Nanobody substitutions against an archaeal uroporphyrinogen III synthase domain

A loop phenylalanine offers its aromatic ring to the binder at this site, with acidic side chains and exposed backbone nearby. The target is a tetrapyrrole biosynthesis uroporphyrinogen III synthase domain-containing protein from Nitrososphaerota, and the binder is a 115-residue nanobody. Every structure and effect on binding described here comes from computation, not experiment. Residues are numbered sequentially along each chain, without an antibody numbering scheme.

Target sequence: MGFKYESPNELMVVKLIEEINKGTIDVITFTSPPSAQGLFRIATNHSLEQSLERSLNAKVIVTVIGPSTRMILEENNVFVDVMPDIYKMGPMIKALSEFVKYGSYKDRL

Starting nanobody: EVQLVESGGGLVQTGDSLRLSCAASGSSFSDQQYAWFRQAPGKQRELVARVNSLDKTNYADFAKVRFTISRDTAKQTVYLQMSSLRPEDTAVYYCAVPGSAGYYWGQGTQVTVSS

Predicted structure:
């Protein structure tokens, strides 16, 4: 029997991935490349990268703040549903709201 | 602004193959994510397949084996190759590009599969 110590921050991200895979998360927003990279690194470290990819591409509305963050998602085979014209939090929330109201093929909020 | 024009739909028999085309204009083709959706009578529009700017693809479960999305940057065209068609594949098929206020849609092309 081995003992494994995991960072509390990493364990919280694993729990988030498990909630995404369970279908309890309707929308995820990515506001920086480092946070997106961290999610996929932790998923890979825990052998969850394929299930995360499938879940994010299924019913979750994937939102990014701008092109640099979008590229991280695309490099990890995750399709982006929402990206604002102006790469700021306000415009991102507005674009997400409009997607949910008029454009979503996924379950609405 | 992007414009999308679908073609290649028609009436076919169960088991046939059909290739749909989506001519895209108005924006940089190679930098866009493209999708095919379909809508059967009385049902919600549903995703069929997607291709991104890195040529990575994603398919709905019903499409994984029988359908192939691709793109030709030189022709600015996105394709959906459909094989082993079934009556339940009967729908209007739409080409789509995500935008800041939802998807930009083409006018659609009808596919009807008879038994």
């Amino acid at each position: 029997m081995g003992f494994k110590y995991e960072s509390p921050n990493e364990l919280m991200v694993v729990k988030l991935i498990e909630e995404i895979n369970k279908g309890t998360i309707d929308v995820i927003t990515f506001t920086s490349p480092p946070s997106a990279q961290g999610l996929f690194r932790i998923a890979t470290n825990h052998s969850l990268e394929q299930s995360l990819e499938r879940s994010l591409n299924a019913k979750v509305i994937v939102t990014v703040i701008g092109p640099s963050t979008r590229m991280i998602l695309e490099e990890n085979n995750v399709f982006v549903d929402v990206m604002p014209d102006i790469y700021k939090m306000g415009p991102m929330i507005k674009a997400l709201s409009e997607f949910v109201k008029y454009g979503s093929y996924k379950d609405r909020l | 602004e992007v414009q999308l024009v679908e073609s290649g739909g028609g009436l076919v028999q169960t088991g046939d193959s059909l290739r749909l085309s989506c001519a895209a204009s108005g924006s940089s083709f190679s930098d866009q994510q493209y999708a095919w959706f379909r809508q059967a009578p009385g049902k919600q529009r549903e995703l069929v397949a997607r291709v991104n700017s890195l040529d990575k693809t994603n398919y709905a479960d019903f499409a994984k084996v029988r359908f192939t999305i691709s793109r030709d940057t030189a022709k600015q065209t996105v394709y959906l190759q459909m094989s082993s068609l079934r009556p339940e594949d009967t729908a209007v098929y739409y080409c789509a590009v995500p935008g800041s206020a939802g998807y930009y849609w083409g006018q659609g092309t009808q596919v009807t599969v008879s038994s």

That phenylalanine is the target's Phe79, and the binder's Gln33, Arg50, Asn52 and Asn58 gather around it. Elsewhere, CDR2 lies against the target helix bearing Met71, Glu74 and Glu75, while CDR3 reaches the target's Asp85, Phe99 and Tyr105. Each round alters the running best, initially the starting nanobody, and is compared with it.

The first round makes Lys56Glu and Asn58Asp in CDR2, and ranks worse. Lys56 only grazes the target's Glu74, Asn77 and Phe79, whereas the glutamate settles against Asn77. Asp58 keeps the asparagine's contact with Phe79 but loses the target's Asn57. Added negative charge may be unwelcome near Glu74. The starting design stays.

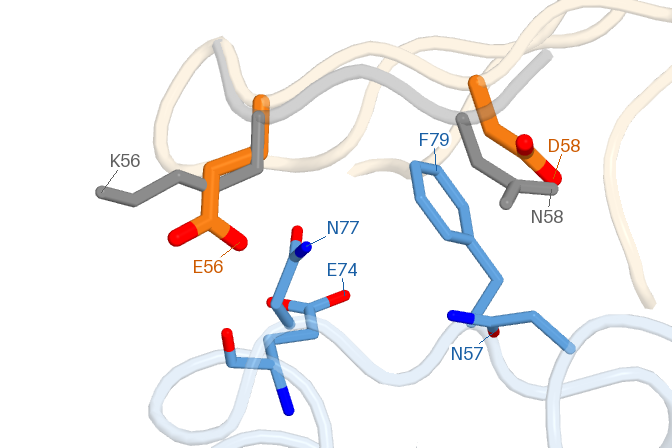
Lys56Glu and Asn58Asp near the target's Asn57, Glu74, Asn77 and Phe79, with old side chains gray, new ones orange and target residues blue. Only one of the repeated predictions is pictured each time, with dashes for its possible hydrogen bonds; a bond that most other predictions lack is treated as absent in the text.

Gln33Trp in CDR1 with Pro98Tyr in CDR3 ranks far worse and is dropped. Gln33 rests on the target's Phe79 and hydrogen-bonds to the Val80 backbone, while Pro98 skims Val80 and Asp81. The variant cannot be placed reliably, so its contacts are unknown, but two large rings could well crowd this stretch of loop.

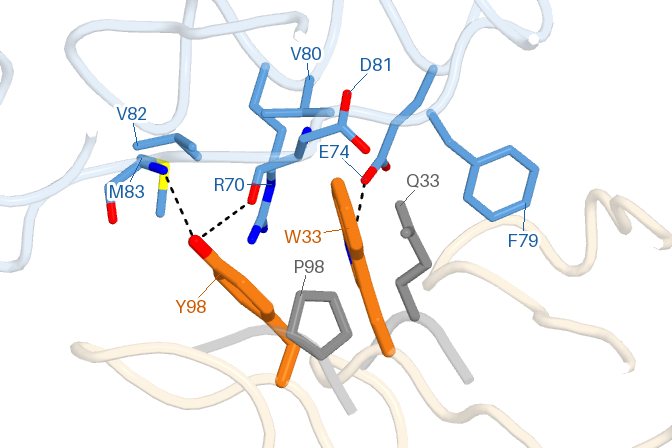
Gln33Trp and Pro98Tyr beside the target loop from Phe79 to Met83.

Next come Val51Ile and Asn58Asp in CDR2, which rank better and give a new running best. Isoleucine, like valine, is only marginally in touch with the target's Phe79, and Asp58 again keeps Phe79 while losing Asn57. The gains appear elsewhere: the binder's Lys56 hydrogen-bonds to the Glu74 backbone and leans on Asn77, and its Ser100 bonds to the Asp85 backbone. Since Asp58 is tolerated here, Lys56Glu becomes the likelier culprit in the first round.

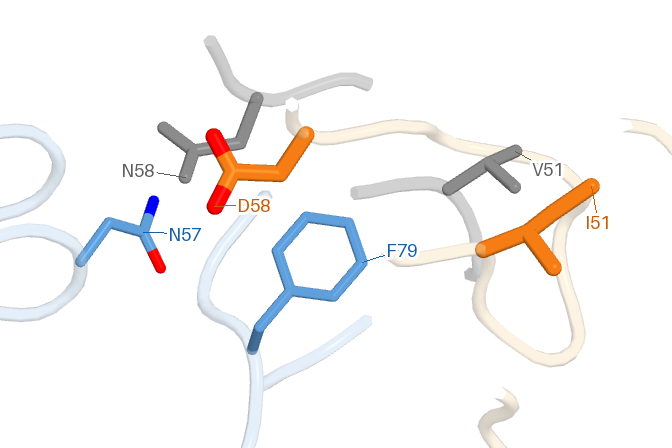
Val51Ile and Asn58Asp with the target's Asn57 and Phe79.

Arg50His and Thr57Lys, both in CDR2, are predicted to be very harmful and are discarded. Histidine retains the arginine's contact with the target's Phe79, but neither its salt bridge to Asp81 nor its hydrogen bond to Tyr105. Where Thr57 brushes Phe79, Lys57 bonds through its backbone to the target's Asn77. The binder shifts, and its Lys56 loses hydrogen bonds to Glu74 and Asn77. A shorter, mostly neutral side chain is plausibly a poor replacement for arginine beside an aspartate.

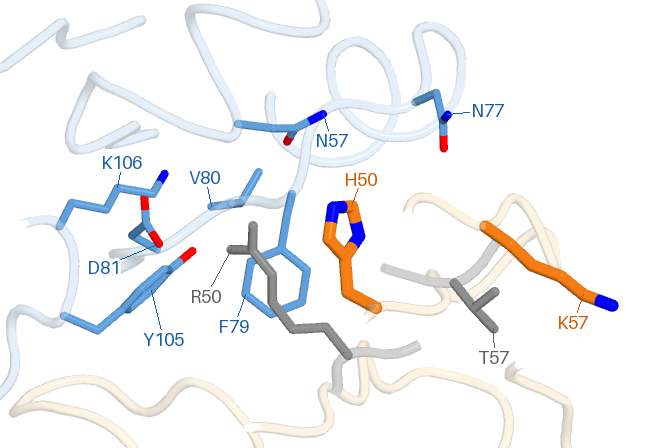
Arg50His and Thr57Lys among the target's Asn77, Phe79, Asp81 and Tyr105.

With Gln33Lys in CDR1 and Leu54Ile in CDR2, the design ranks far worse and is set aside. No dependable pose emerges. Lysine may be unable to copy the glutamine's fit against the target's Phe79 and Val80. Isoleucine branches closer to the backbone than leucine, which could spoil the fit against the target's Met71, Glu74 and Glu75.

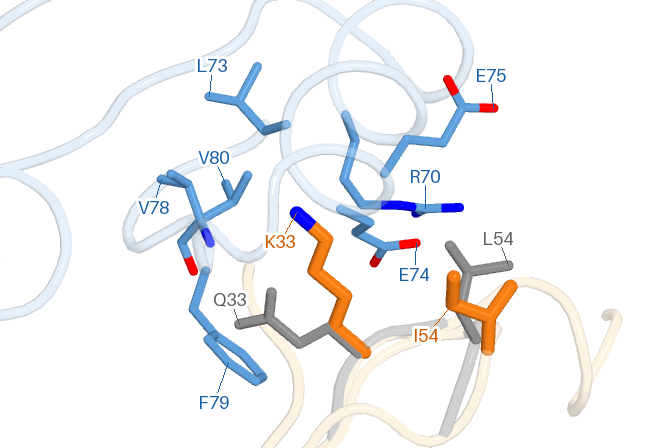
Gln33Lys and Leu54Ile, overlaid on the earlier design's pose, near the target's Glu74, Glu75, Phe79 and Val80.

The CDR3 pair Gly99Tyr and Tyr103Trp ranks worse, leaving the running best in place. Gly99 makes a main-chain hydrogen bond with the target's Met83, while the tyrosine merely grazes Asp85. Trp103 stays against the target's Tyr105 but loses the hydrogen bond to it and the contact with Phe99. Although the binder's Ala101 gains packing, Gln33 loses its bond to Val80 and Leu54 leaves Met71, suggesting that bulk in CDR3 disturbs distant contacts.

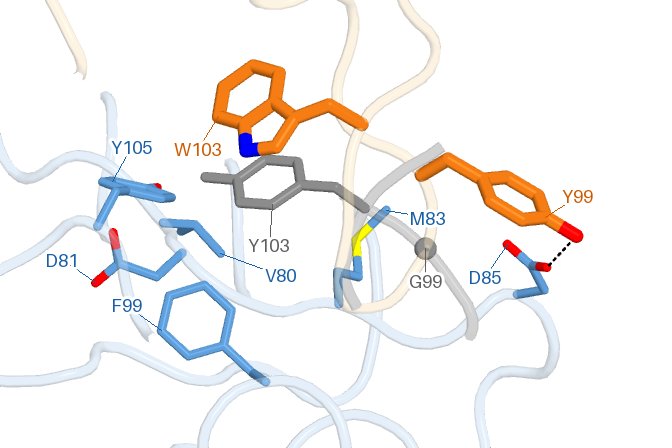
Gly99Tyr and Tyr103Trp with the target's Met83, Asp85, Phe99 and Tyr105.

Asp31Leu in CDR1 and Gly99Ile in CDR3 are predicted to be harmful together and are not kept. The backbone bonds from Asp31 to the target's Arg70 and from Gly99 to its Met83 vanish, and neither new residue finds a stable partner. The binder's Gln33 and Leu54 suffer the same losses as in the previous round. Both variants replace Gly99, so glycine's small size or flexibility may matter.

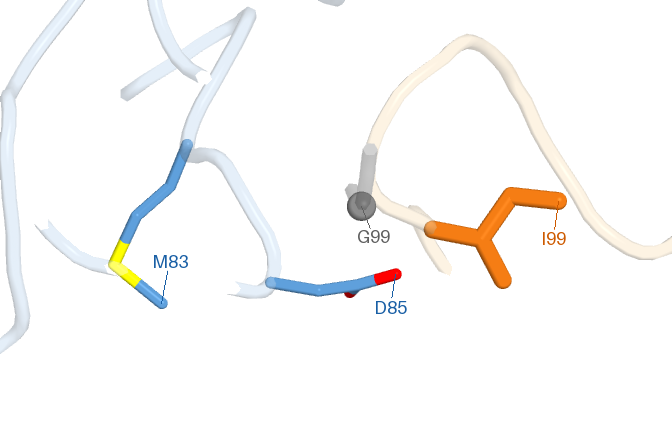
Gly99Ile near the target's Met83 and Asp85.

Ser100Pro with Tyr103Asp, both in CDR3, also ranks worse and goes no further. Proline lies against the target's Pro84 and Asp85 but, lacking a hydroxyl and a backbone NH, cannot repeat the serine's hydrogen bonds to Asp85. Asp103 abandons the target's Phe99 and Tyr105 for a faint contact with Ser104. The pose moves, and the binder's Leu47 and Arg50 also lose Tyr105.

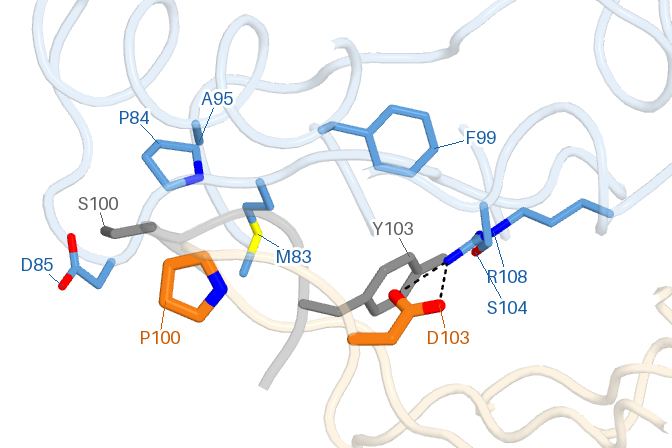
Ser100Pro and Tyr103Asp near the target's Pro84, Asp85, Phe99 and Ser104.

Pro98Lys and Tyr103Phe in CDR3 are predicted to be helpful, and both enter the running best. Where proline hardly reaches the target, Lys98 lies along Asp81 and hydrogen-bonds to its backbone, placing positive charge by an acidic residue. Phe103 trades the target's Phe99 and Tyr105 for Asp107. In the shifted pose, the binder's Ser100 pairs backbones with Met83 and Ala101 meets Glu98, while Leu47 and Arg50 lose Tyr105 and Asp31 loses its bond to Arg70. The lysine is an attractive explanation, but its share cannot be separated.

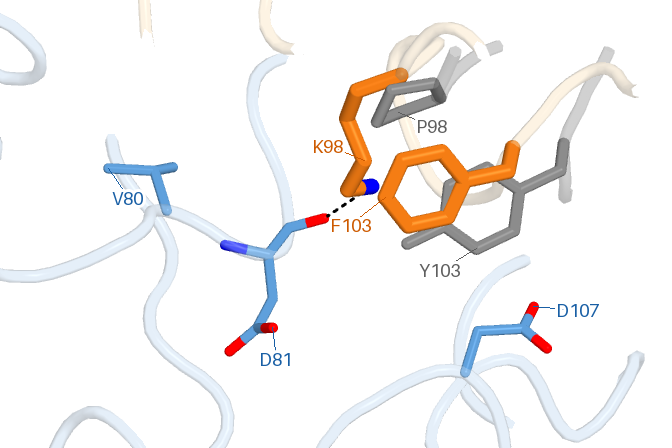
Pro98Lys and Tyr103Phe with the target's Val80, Asp81 and Asp107, the old binder overlaid on the new pose.

Combining Arg50Gly and Thr57Val in CDR2 ranks far worse, and neither is retained. The variant has no trustworthy placement. Thr57 is peripheral, whereas Arg50 here covers the target's Phe79 and hydrogen-bonds to its Asn57 backbone, so removing that whole side chain is the more probable cause.

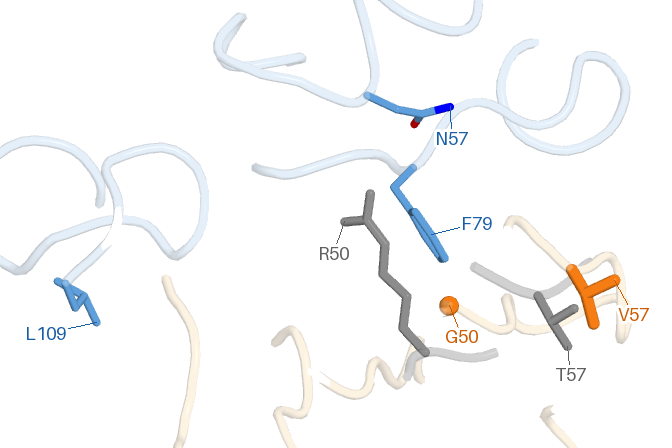
Arg50Gly and Thr57Val with the target's Asn57, Phe79 and Leu109.

Thr57Gly in CDR2 with Gly102Phe in CDR3 ranks better and becomes the running best. Binder position 57 remains at the fringe of Phe79. Gly102 only skims the target's Ser104, but the phenylalanine spreads across its Glu98, Tyr102 and Gly103. Covering this helical surface may outweigh the loss of the binder's Leu47 contact with Leu109 and its Lys56 bond to Asn77.

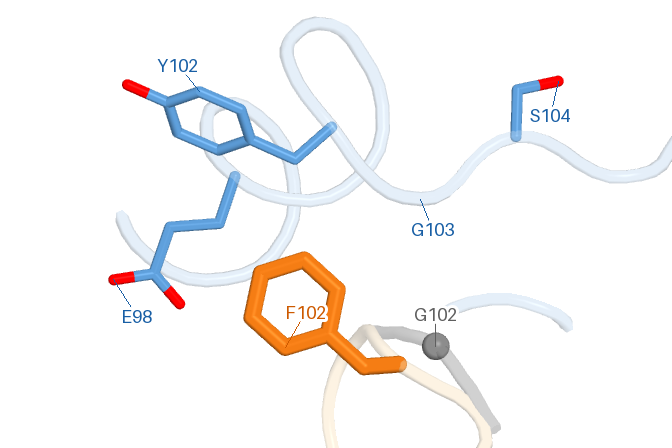
Gly102Phe against the target's Glu98, Tyr102, Gly103 and Ser104.

The pairing of Leu54Phe in CDR2 and Phe102Tyr in CDR3 is predicted to be harmful and is left behind. Phe54 touches the same target residues as leucine, Met71, Glu74 and Glu75, so the larger ring finds no new partner. The binder's new tyrosine keeps the target's Tyr102 and Gly103 but loses Glu98, perhaps because the hydroxyl alters how the ring sits.

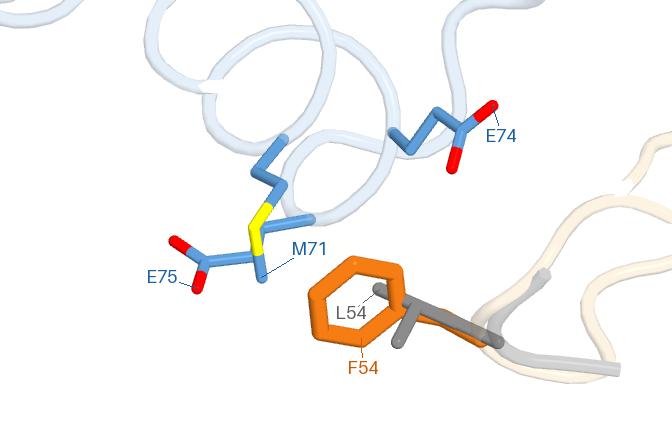
Leu54Phe against the target's Met71, Glu74 and Glu75.

Arg50Lys and Ser53Arg in CDR2 rank far worse, so the running best holds. Lysine remains on the target's Phe79 but loses the Asn57 backbone bond and the Asp81 salt bridge, which suggests that charge cannot replace arginine's reach and flat, hydrogen-bonding tip. Arg53 turns the serine's hydrogen bond to the target's Glu74 into a salt bridge, yet brings positive charge close to Arg70. The binder's Leu54 also loses Met71.

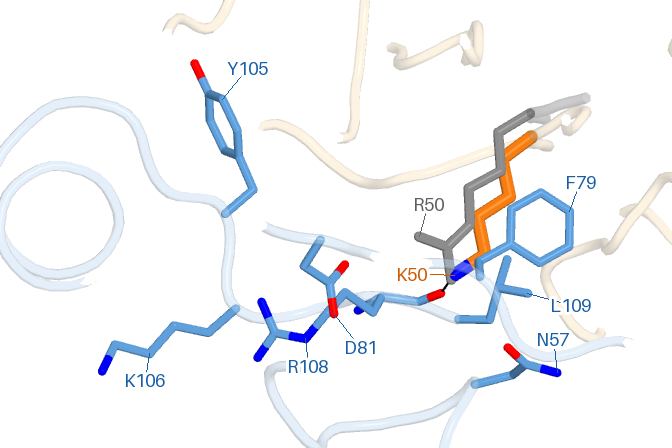
Arg50Lys among the target's Asn57, Phe79, Asp81 and Lys106.

For Asp58Pro in CDR2 and Lys98Tyr in CDR3, the prediction is severe harm, and both are dropped. Asp58 touches the target's Phe79, and Lys98 now lies against both Asp81 and Tyr105, but the variant yields no credible pose. Proline may distort the binder's strand. Tyrosine at position 98 also accompanied the loss of a reliable pose in the second round, so it may be too bulky there.

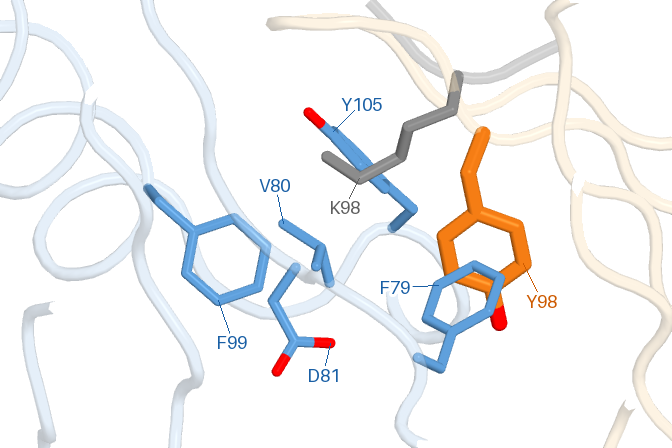
Lys98Tyr near the target's Phe79, Asp81 and Tyr105.

Asp31Leu in CDR1, now with Phe102Gly in CDR3, ranks worse and is not adopted. Leu31 makes a backbone hydrogen bond to the target's Arg70, which the aspartate only brushes. Glycine gives up all of the ring's packing on the target's Glu98, Tyr102 and Gly103. This supports a role for the phenylalanine, though both variants carrying Leu31 have also fared worse.

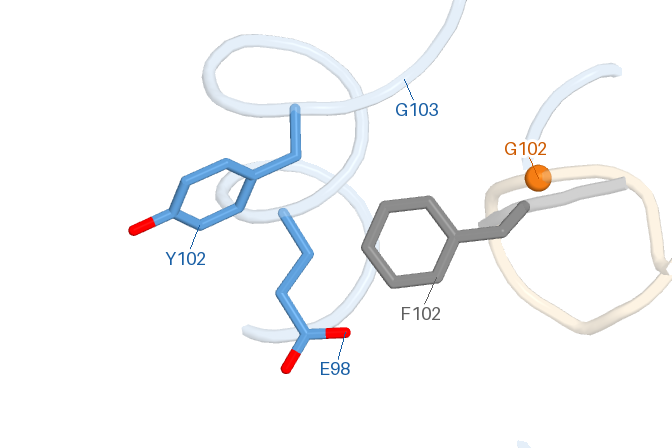
Phe102Gly beside the target's Glu98, Tyr102 and Gly103.

Together, Leu54Tyr and Asp58Ser in CDR2 are predicted to be harmful and are passed over. Tyr54 keeps the leucine's contacts with the target's Met71, Glu74 and Glu75 and adds a hydrogen bond to Glu75. Ser58 touches Phe79 just as aspartate does. These contacts do not explain the decline.

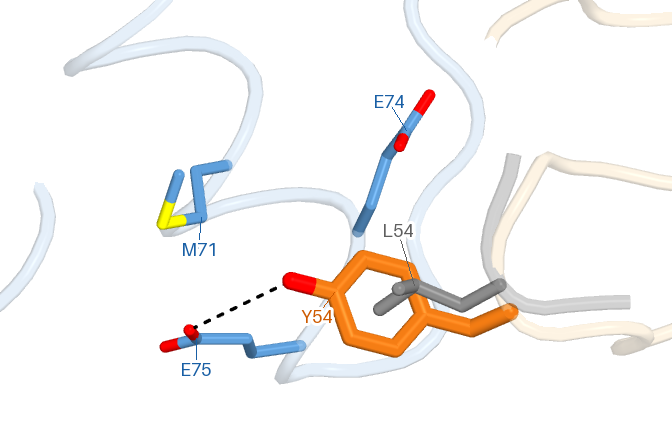
Leu54Tyr with the target's Met71, Glu74 and Glu75.

A variant with Gln33Leu in CDR1 and Ser53Tyr in CDR2 ranks far worse and is discarded. Leucine still meets the target's Phe79, but its side chain cannot hydrogen-bond to the Val80 backbone. Tyr53 rests on the target's Glu74 without the serine's hydrogen bond. As with Arg53, the binder's Leu54 loses Met71, hinting that a large neighbour pushes it off the helix.

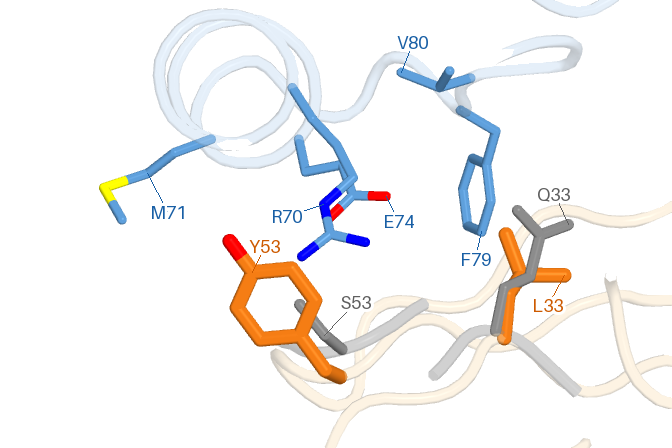
Gln33Leu and Ser53Tyr near the target's Met71, Glu74, Phe79 and Val80.

Gly57Thr in CDR2 and Gly99Glu in CDR3 rank far worse, and the running best stands. Binder position 57 stays marginal to Phe79, and neither residue at 99 holds a lasting target contact. Next door, Ser100 exchanges its main-chain pairing with the target's Met83 for a different bond to that backbone and loses Pro84. Glutamate may reshape the loop or be repelled by the target's acidic residues, but the contacts explain little of so large a drop.

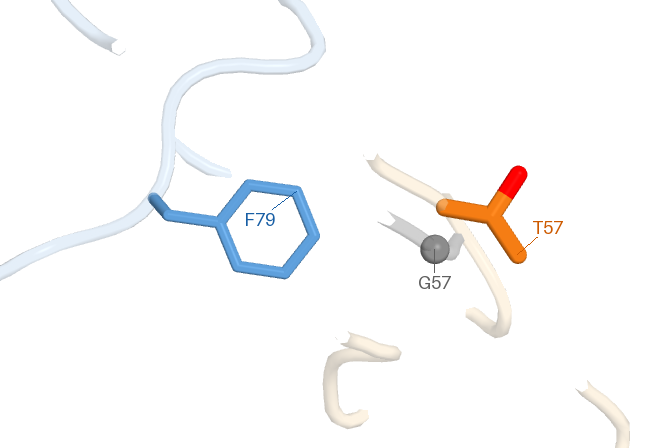
Gly57Thr beside the target's Phe79.

The best design overall is the one from the eleventh round, carrying Val51Ile, Thr57Gly, Asn58Asp, Pro98Lys, Gly102Phe and Tyr103Phe. It ranks far better than the start, and its interface is predicted with confidence.

Final nanobody: EVQLVESGGGLVQTGDSLRLSCAASGSSFSDQQYAWFRQAPGKQRELVARINSLDKGDYADFAKVRFTISRDTAKQTVYLQMSSLRPEDTAVYYCAVKGSAFFYWGQGTQVTVSS

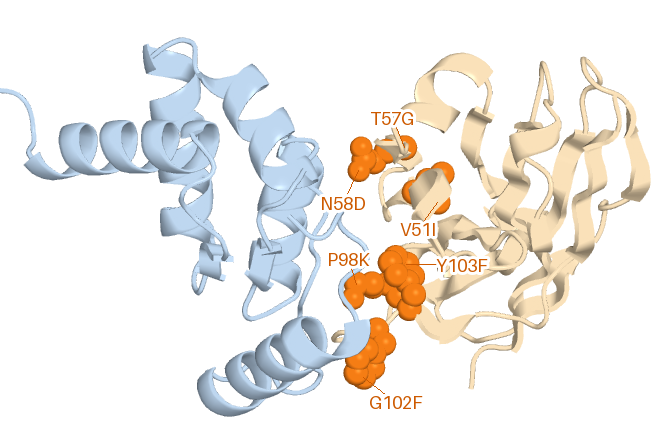
The final complex, with the target pale blue, the binder pale orange and side chains that differ from the start shown as orange spheres.

The predictions favor a binder that surrounds the target's Phe79 while satisfying the polar groups beside it. Binder position 50 suits arginine, which reaches Phe79, Asp81 and the Asn57 backbone, and position 33 suits glutamine, which bonds to the Val80 backbone. Asn52 and Asp58 complete that enclosure. Against the target's Met71, Glu74 and Glu75, the preference is for a small hydrogen-bonding serine at 53 and leucine at 54.

In CDR3, the favored arrangement is lysine at 98 against the target's Asp81, glycine at 99, and serine at 100 pairing backbones with Met83. Phenylalanine at 102 covers the target's Glu98, Tyr102 and Gly103, while the binder's Phe103 and framework Phe37 meet Tyr105 in the final model.

The predictions argue against replacing the binder's Arg50, Gln33 or Gly99, against bulk at 53, against aromatic rings at 54 or 98, and against glutamate at 56. Because every substitution comes paired with another, these preferences are inferences, and they are firmest where several variants agree.